Our target is a DUF488 domain-containing protein from Nitrospirota. The site is a stretch of loop and strand with helices alongside, offering aromatic, aliphatic and charged side chains.

Here is the target sequence: MRLITRSFDNIPPEDQGYTVYAISTTKPQRYRDVTILWLFVPTYDAQIEYNKTKDSNKLNERMITILKHRASAIEDWVKSNSNAKICLVCWENLASCHRKLVADAIREAGEKAGVSVIVDIG

And here is the starting binder, a nanobody: QVQLVETGGGLVQPGGSLRLSCTASGFISSNQIITWYRQAPGKQRELVAVILGANGEKNYTDSVRGRFTISRDNTKNMVYLQMNSLKPEDTAVYYCNVDGSESWGQGTQVTVSS

Computed backbone of the complex, before any changes:
Amino acid sequence: MRLITRSFDNIPPEDQGYTVYAISTTKPQRYRDVTILWLFVPTYDAQIEYNKTKDSNKLNERMITILKHRASAIEDWVKSNSNAKICLVCWENLASCHRKLVADAIREAGEKAGVSVIVDIG
Amino acid sequence: QVQLVETGGGLVQPGGSLRLSCTASGFISSNQIITWYRQAPGKQRELVAVILGANGEKNYTDSVRGRFTISRDNTKNMVYLQMNSLKPEDTAVYYCNVDGSESWGQGTQVTVSS
Repeated sequence: MRLITRSFDNIPPEDQGYTVYAISTTKPQRYRDVTILWLFVPTYDAQIEYNKTKDSNKLNERMITILKHRASAIEDWVKSNSNAKICLVCWENLASCHRKLVADAIREAGEKAGVSVIVDIG
Repeated sequence: QVQLVETGGGLVQPGGSLRLSCTASGFISSNQIITWYRQAPGKQRELVAVILGANGEKNYTDSVRGRFTISRDNTKNMVYLQMNSLKPEDTAVYYCNVDGSESWGQGTQVTVSS
């Protein structure tokens, strides 16, 4: 599995063969057709809390717990996509922490499943 | 990939109820995340509800929260959308889908009109 993470401004060209998923509930208008992968989207309560407070550290704490609760589903997803090239995208402002936590969860799931995961966090 | 078919749409009066069904052509794992989307004429397809994995975590768009309930019956391989207190603004074609799928069914029409 080849995994990259990017902001919406840095989606790779189509000829690189990445399947692109958004991991945010909202998308820029020009990317409205990008499929959301809900497996990696924060819970409603976490989104509401972040929107009100802008507290990235608290969102990160919530995301660690969320991804732990979803660990079995993430492992199944990694097995089903073991030969895939995947780009996960979200807003630039969420980039440094949310995408890294998601990438780390995918890497851990790959280790448990015996799937090689090559990761490039952007 | 599992193919999903939507049923249960119809014409109802404001304040009425409908239950939509999402039927799989094959097995739905308890770990698979199922979504409901809707599209009104001239509008973008929008999220309605999602049921995430075996823990039964659910999410809703704000306009339906408290009125709509997503559920799944793993013994029947069925996902449901119970729609209560329907409003004219809920008029749309409703779609169910597997999380991350780019393949959409025909949907089921819901029309709320007095």

Numbering runs sequentially along each chain, rather than by an antibody scheme. Every structure and outcome we discuss is computed, and none is measured. Each trial edits the best design so far, which we call the parent.

We begin with D99L in CDR3. The binder's Asp99 lies against the target's Leu37 and Trp38 and hydrogen-bonds to the backbone of Trp38 and Leu39. In this mutant, predicted binding is greatly diminished. No reliable complex emerges, perhaps because leucine's side chain cannot hydrogen-bond.

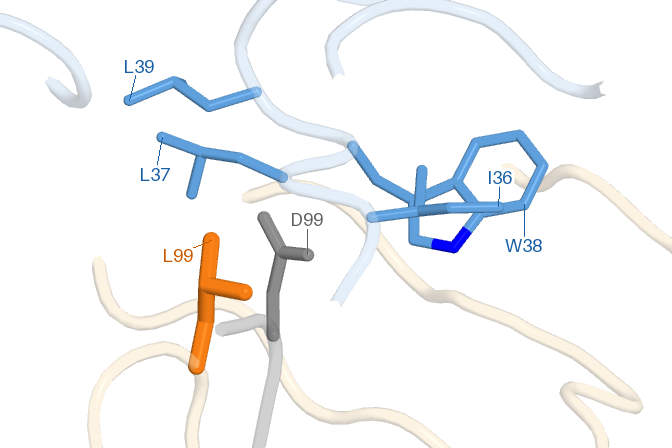
D99L beside target Ile36 through Leu39, with the old side chain gray, the new one orange and the target's residues blue. Dashes in these pictures mark polar contacts in a single prediction; a bond that most other predictions lack is treated as absent in the text.

D99H replaces the same backbone-binding aspartate with histidine. This binder is predicted to underperform the parent badly, and its placement is uncertain. Histidine can hydrogen-bond, so the size or geometry of its ring may be the trouble.

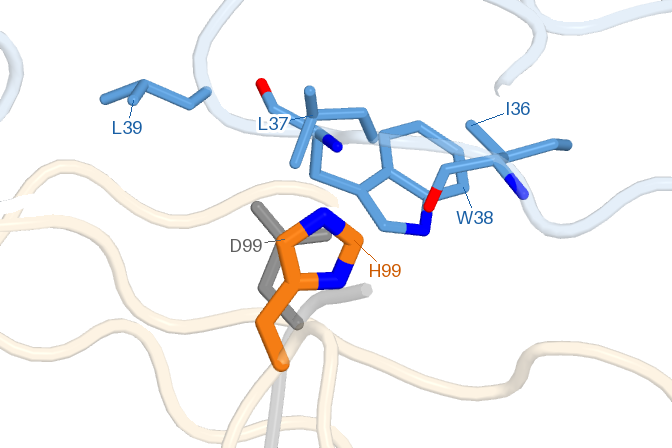
D99H with target Ile36, Leu37, Trp38 and Leu39.

Next door is G100S, where the binder's glycine just grazes target Tyr21, Thr35, Ile36 and Leu37. Binding is expected to be far looser. There is no dependable structure, and those faint contacts don't explain the loss.

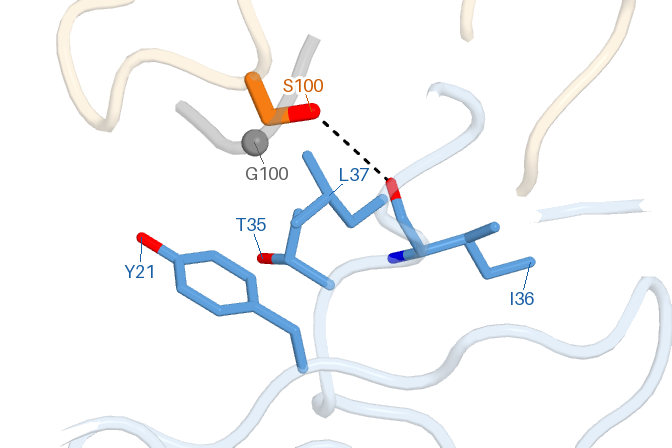
G100S with target Tyr21, Thr35, Ile36 and Leu37.

In CDR2, the binder's Glu57 forms a salt bridge with target Arg70. What we model here is E57Q, and it appears to impair binding severely. The binder finds no settled position. Glutamine keeps the shape but drops the charge, so the charge probably matters.

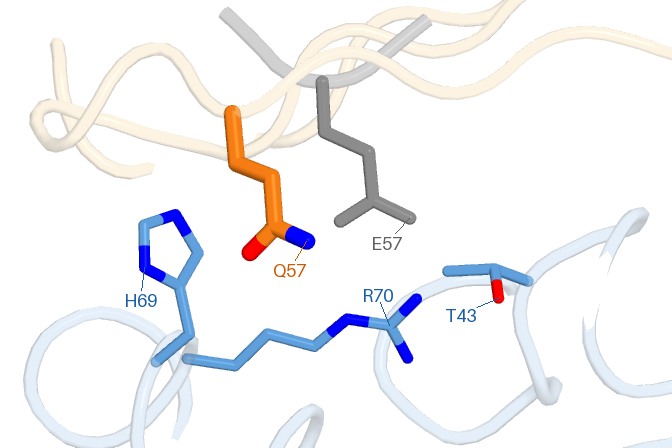
E57Q with target Thr43, His69 and Arg70.

G100V puts a branched side chain on the glycine that skims the target's Tyr21 and Thr35 through Leu37. The computed outcome is strongly negative, with no trustworthy complex. Possibly a short side chain restricts the loop without gaining useful contact.

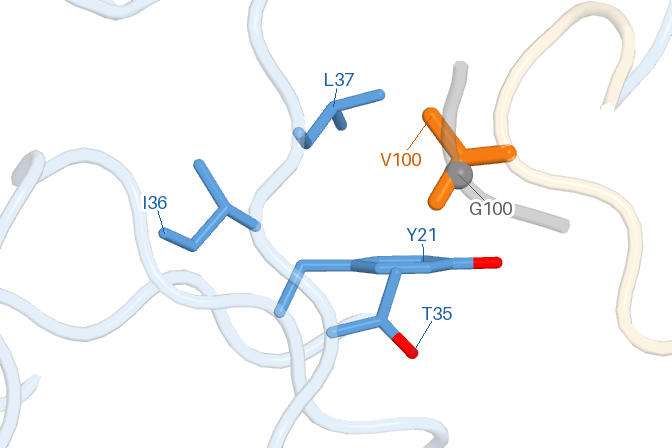
G100V with target Tyr21, Thr35, Ile36 and Leu37.

D99N swaps the aspartate at the target's Trp38 and Leu39 backbone for its amide. Against the parent, the prediction is better. Asn99 hydrogen-bonds to the backbone of target Ile36 and Trp38, and rests against Trp38. That tryptophan also gains contact with binder Asn59, while losing its hydrogen bond to binder Tyr37. A compact amide that both donates and accepts probably suits exposed backbone. We carry D99N forward.

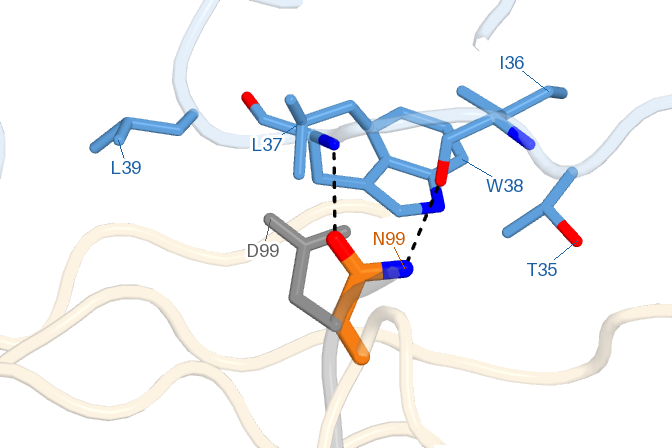
D99N with target Thr35 through Leu39.

Now take I33L, V50I and N99R together. The binder's Ile33, in CDR1, touches target Trp38 and Leu39, its Val50, in CDR2, touches Trp38, and its Asn99 holds the target's backbone. Predicted binding falls sharply, leaving no credible arrangement. Crowding around Trp38 is plausible, but we cannot blame any one edit.

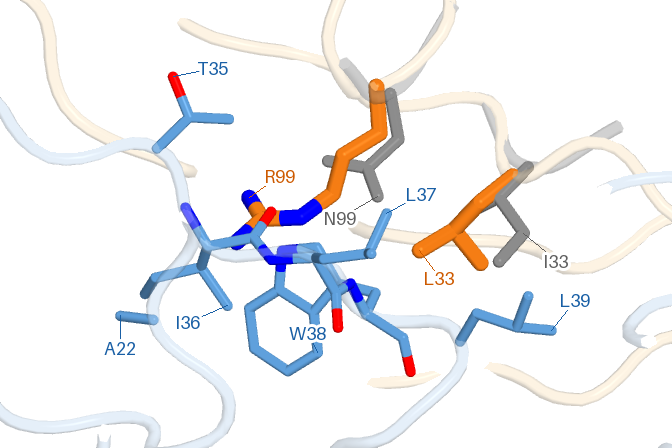
N99R and I33L laid onto the parent's pose, with target Ala22 and Thr35 through Leu39.

I33V trims that same isoleucine against target Trp38 and Leu39. This binder is predicted to outbind the parent. Val33 only brushes Trp38, so the contacts don't explain the gain, though a smaller side chain might ease crowding. I33V stays.

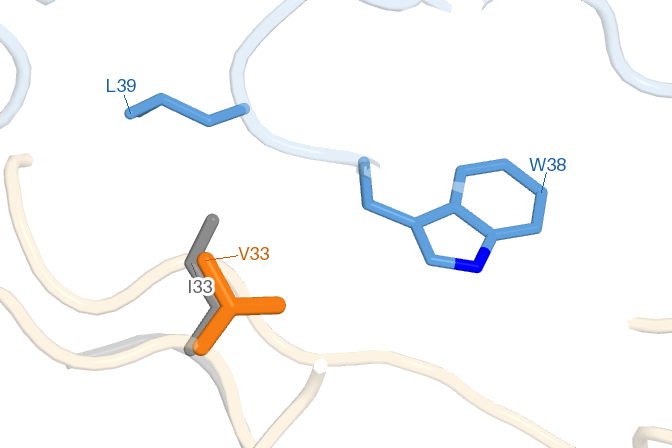
I33V with target Trp38 and Leu39.

The next trial combines N55R, N99D and G100Y. The binder's Asn55, in CDR2, has no lasting contact, its Asn99 bonds to the target's Ile36 and Trp38 backbone, and its Gly100 grazes target Tyr21 and Thr35. Binding is expected to be much looser, and the complex is unresolved. N99D undoes an earlier gain, but the three effects cannot be separated.

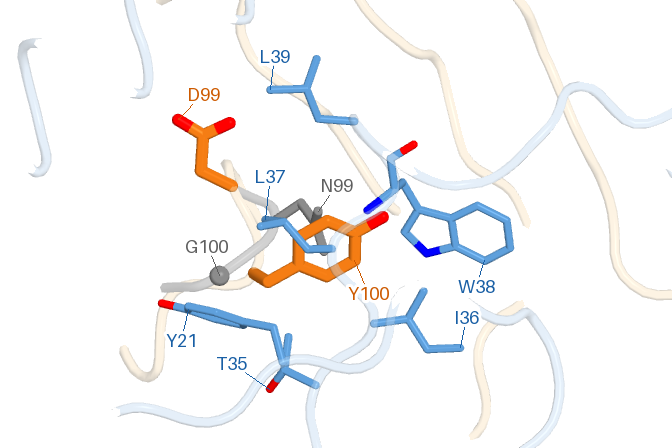
N99D and G100Y laid onto the parent's pose, with target Tyr21 and Thr35 through Leu39.

Then we model E57A, N59S and G100R, replacing the binder residues that pair with target Arg70, lean on Trp38 and skim Tyr21 and Thr35, respectively. The set appears to impair binding heavily, with no convincing fit. Losing the salt bridge could contribute, though no edit is isolated.

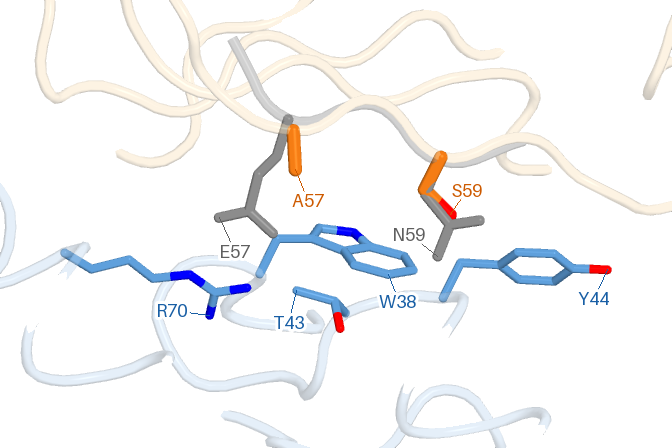
N59S and E57A laid onto the parent's pose, with target Trp38, Thr43, Tyr44 and Arg70.

Consider L52I, N59Y and G100Y. In CDR2, the binder's Leu52 touches target Arg70 and its Asn59 touches Trp38, while in CDR3 its Gly100 is lightly against Tyr21 and Thr35. The computed outcome is positive, and the binder shifts on the target.

Ile52 now reaches target Trp38 and Leu39 as well as Arg70. Tyr59 lies against Trp38, Thr43 and Tyr44 and hydrogen-bonds to Arg70. Tyr100 spreads across Tyr21, Thr35, Ile36 and Leu37, bonding to the backbone of Ile36 and Trp38, while its own backbone bonds to Tyr21. Binder Val33, Tyr37 and Gln44 pick up target Leu39, Thr35 and Asp33, respectively, and binder Asn31 loses its hydrogen bonds to Ser72 and Asp76. The tyrosines probably help by combining broad rings with polar tips, but for now the credit belongs to the set. All three edits go forward.

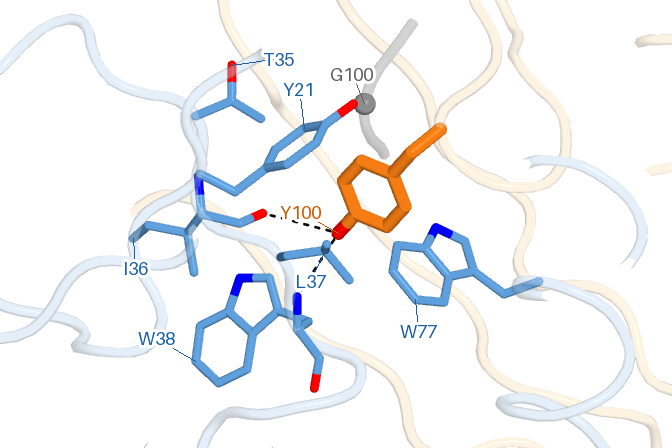
G100Y with target Tyr21, Thr35 through Trp38, and Trp77.

Y59R replaces the tyrosine that contacts target Trp38, Thr43, Tyr44 and Arg70. Against the parent, the prediction is far worse. Arg59 still touches the first three and bonds to the backbone of target Pro42, but it puts a positive charge beside Arg70. Repulsion is the likely cost, and the backbone bond from binder Tyr60 to target Tyr44 goes too.

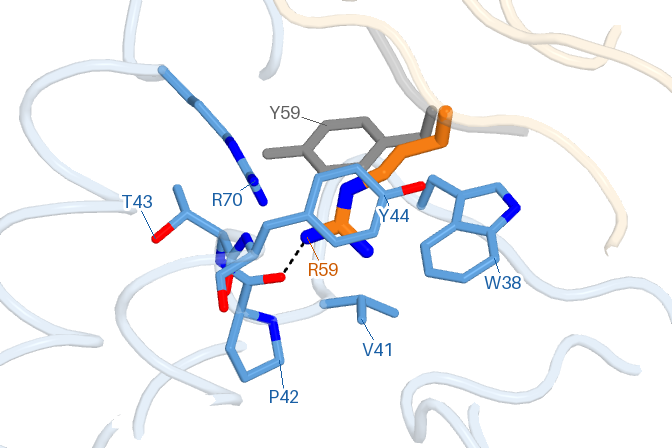
Y59R with target Trp38, Val41 through Tyr44, and Arg70.

E57Y puts a ring in place of the glutamate paired with target Arg70. Predicted binding is greatly diminished, and the binder cannot be placed reliably. As with glutamine and alanine, the missing negative charge is a likely reason.

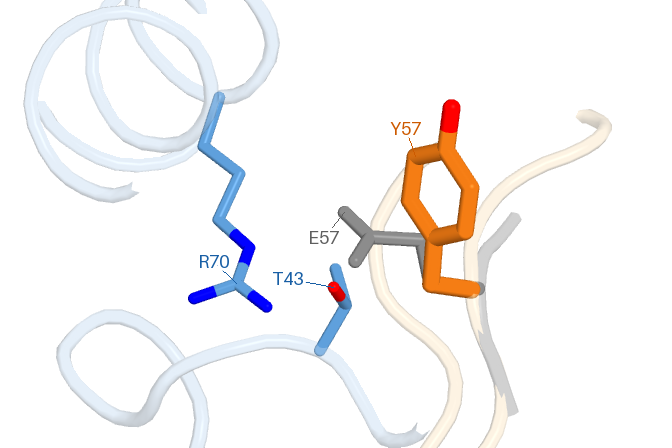
E57Y laid onto the parent's pose, with target Thr43 and Arg70.

Y100G removes the ring covering target Tyr21 and Thr35 through Leu37. This binder is predicted to fall far short of the parent. Gly100 merely grazes Tyr21, and the bonds to the target's backbone vanish. Binder Asn31 regains its bond to target Asp76, but binder Tyr37, Gln44 and Tyr59 each lose contact somewhere. This single reversal suggests that Tyr100 anchors the shifted arrangement.

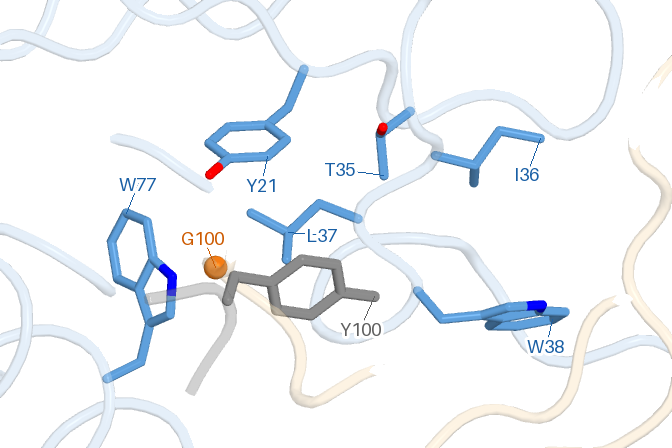
Y100G with target Tyr21, Thr35 through Trp38, and Trp77.

N31L, I52Q and Y100W come together. The binder's Asn31 touches target Ser72, its Ile52 touches Trp38, Leu39 and Arg70, and its Tyr100 lies along the Ile36 to Trp38 backbone. Binding is expected to be far looser, with no stable placement. Tryptophan lacks tyrosine's hydroxyl and glutamine makes a greasy contact polar, but either, or the leucine, could be responsible.

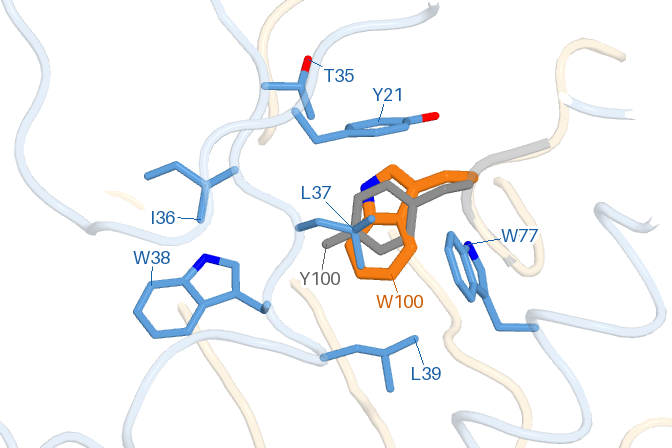
Y100W laid onto the parent's pose, with target Tyr21, Thr35 through Leu39, and Trp77.

In CDR1 we model Q32G, at a glutamine that only brushes target Asp76. It appears to leave binding about the same. Gly32 brushes Asp76 too, and binder Ser29 gains a hydrogen bond to it. The glutamine side chain probably contributes little, and we keep the parent.

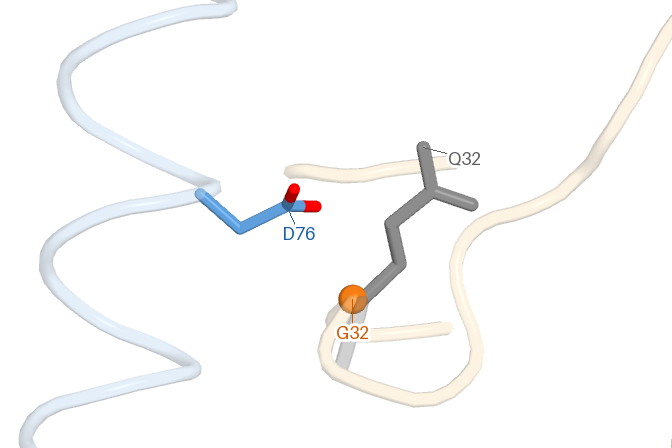
Q32G with target Asp76.

Y100Q offers a flexible amide in place of the tyrosine spanning target Tyr21 and Thr35 through Leu37. The computed outcome is strongly negative. Gln100 touches only Leu37, and binder Tyr37, Ile52 and Tyr59 each give up some contact. Polarity alone apparently cannot replace the ring's shape and reach.

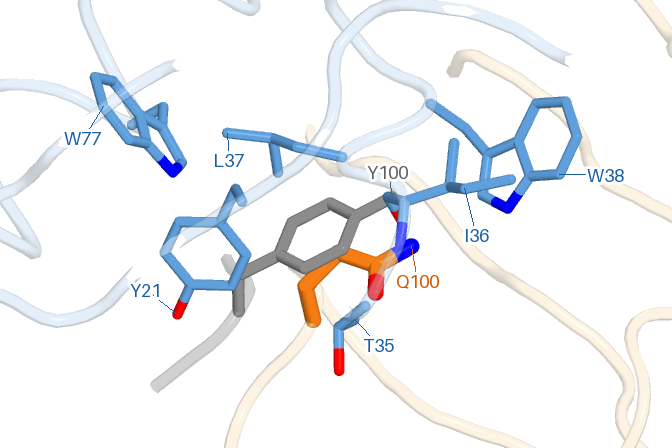
Y100Q with target Tyr21, Thr35 through Trp38, and Trp77.

The best design overall therefore carries I33V, L52I, N59Y, D99N and G100Y. It is predicted to bind far better than the start, with a confidently modelled interface.

Here is its sequence: QVQLVETGGGLVQPGGSLRLSCTASGFISSNQVITWYRQAPGKQRELVAVIIGANGEKYYTDSVRGRFTISRDNTKNMVYLQMNSLKPEDTAVYYCNVNYSESWGQGTQVTVSS

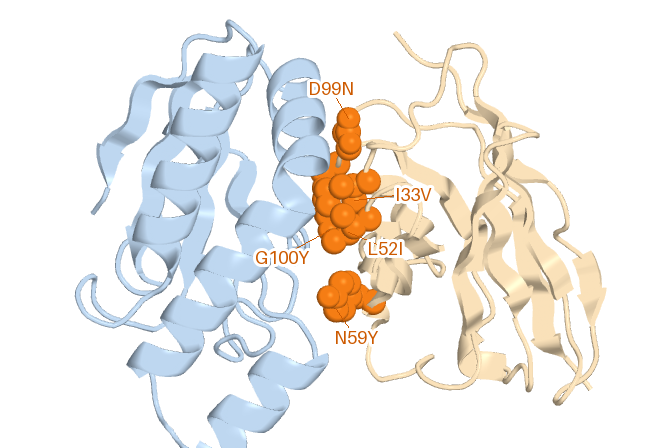
The whole final complex, with the target pale blue, the binder pale orange and the side chains that differ from the start as orange spheres.

So what does this target want? The predictions favor tyrosine at binder position 100, covering target Tyr21 and Thr35 through Leu37 and bonding to exposed backbone, at least in the company of Ile52 and Tyr59. Around target Arg70, they favor a negative charge at binder position 57 and a neutral, hydrogen-bonding ring at 59. Around target Trp38 and Leu39, they favor modest aliphatic side chains, here the binder's Val33, Val50 and Ile52. At binder position 99 they favor asparagine, which in the final arrangement has left the loop to hydrogen-bond with target Asp76, Ser80 and Asn81 and rest against Trp77.

The predictions argue against neutralizing binder Glu57, bringing positive charge near target Arg70, using leucine or histidine at binder position 99, and trading Tyr100 for something small or flexible.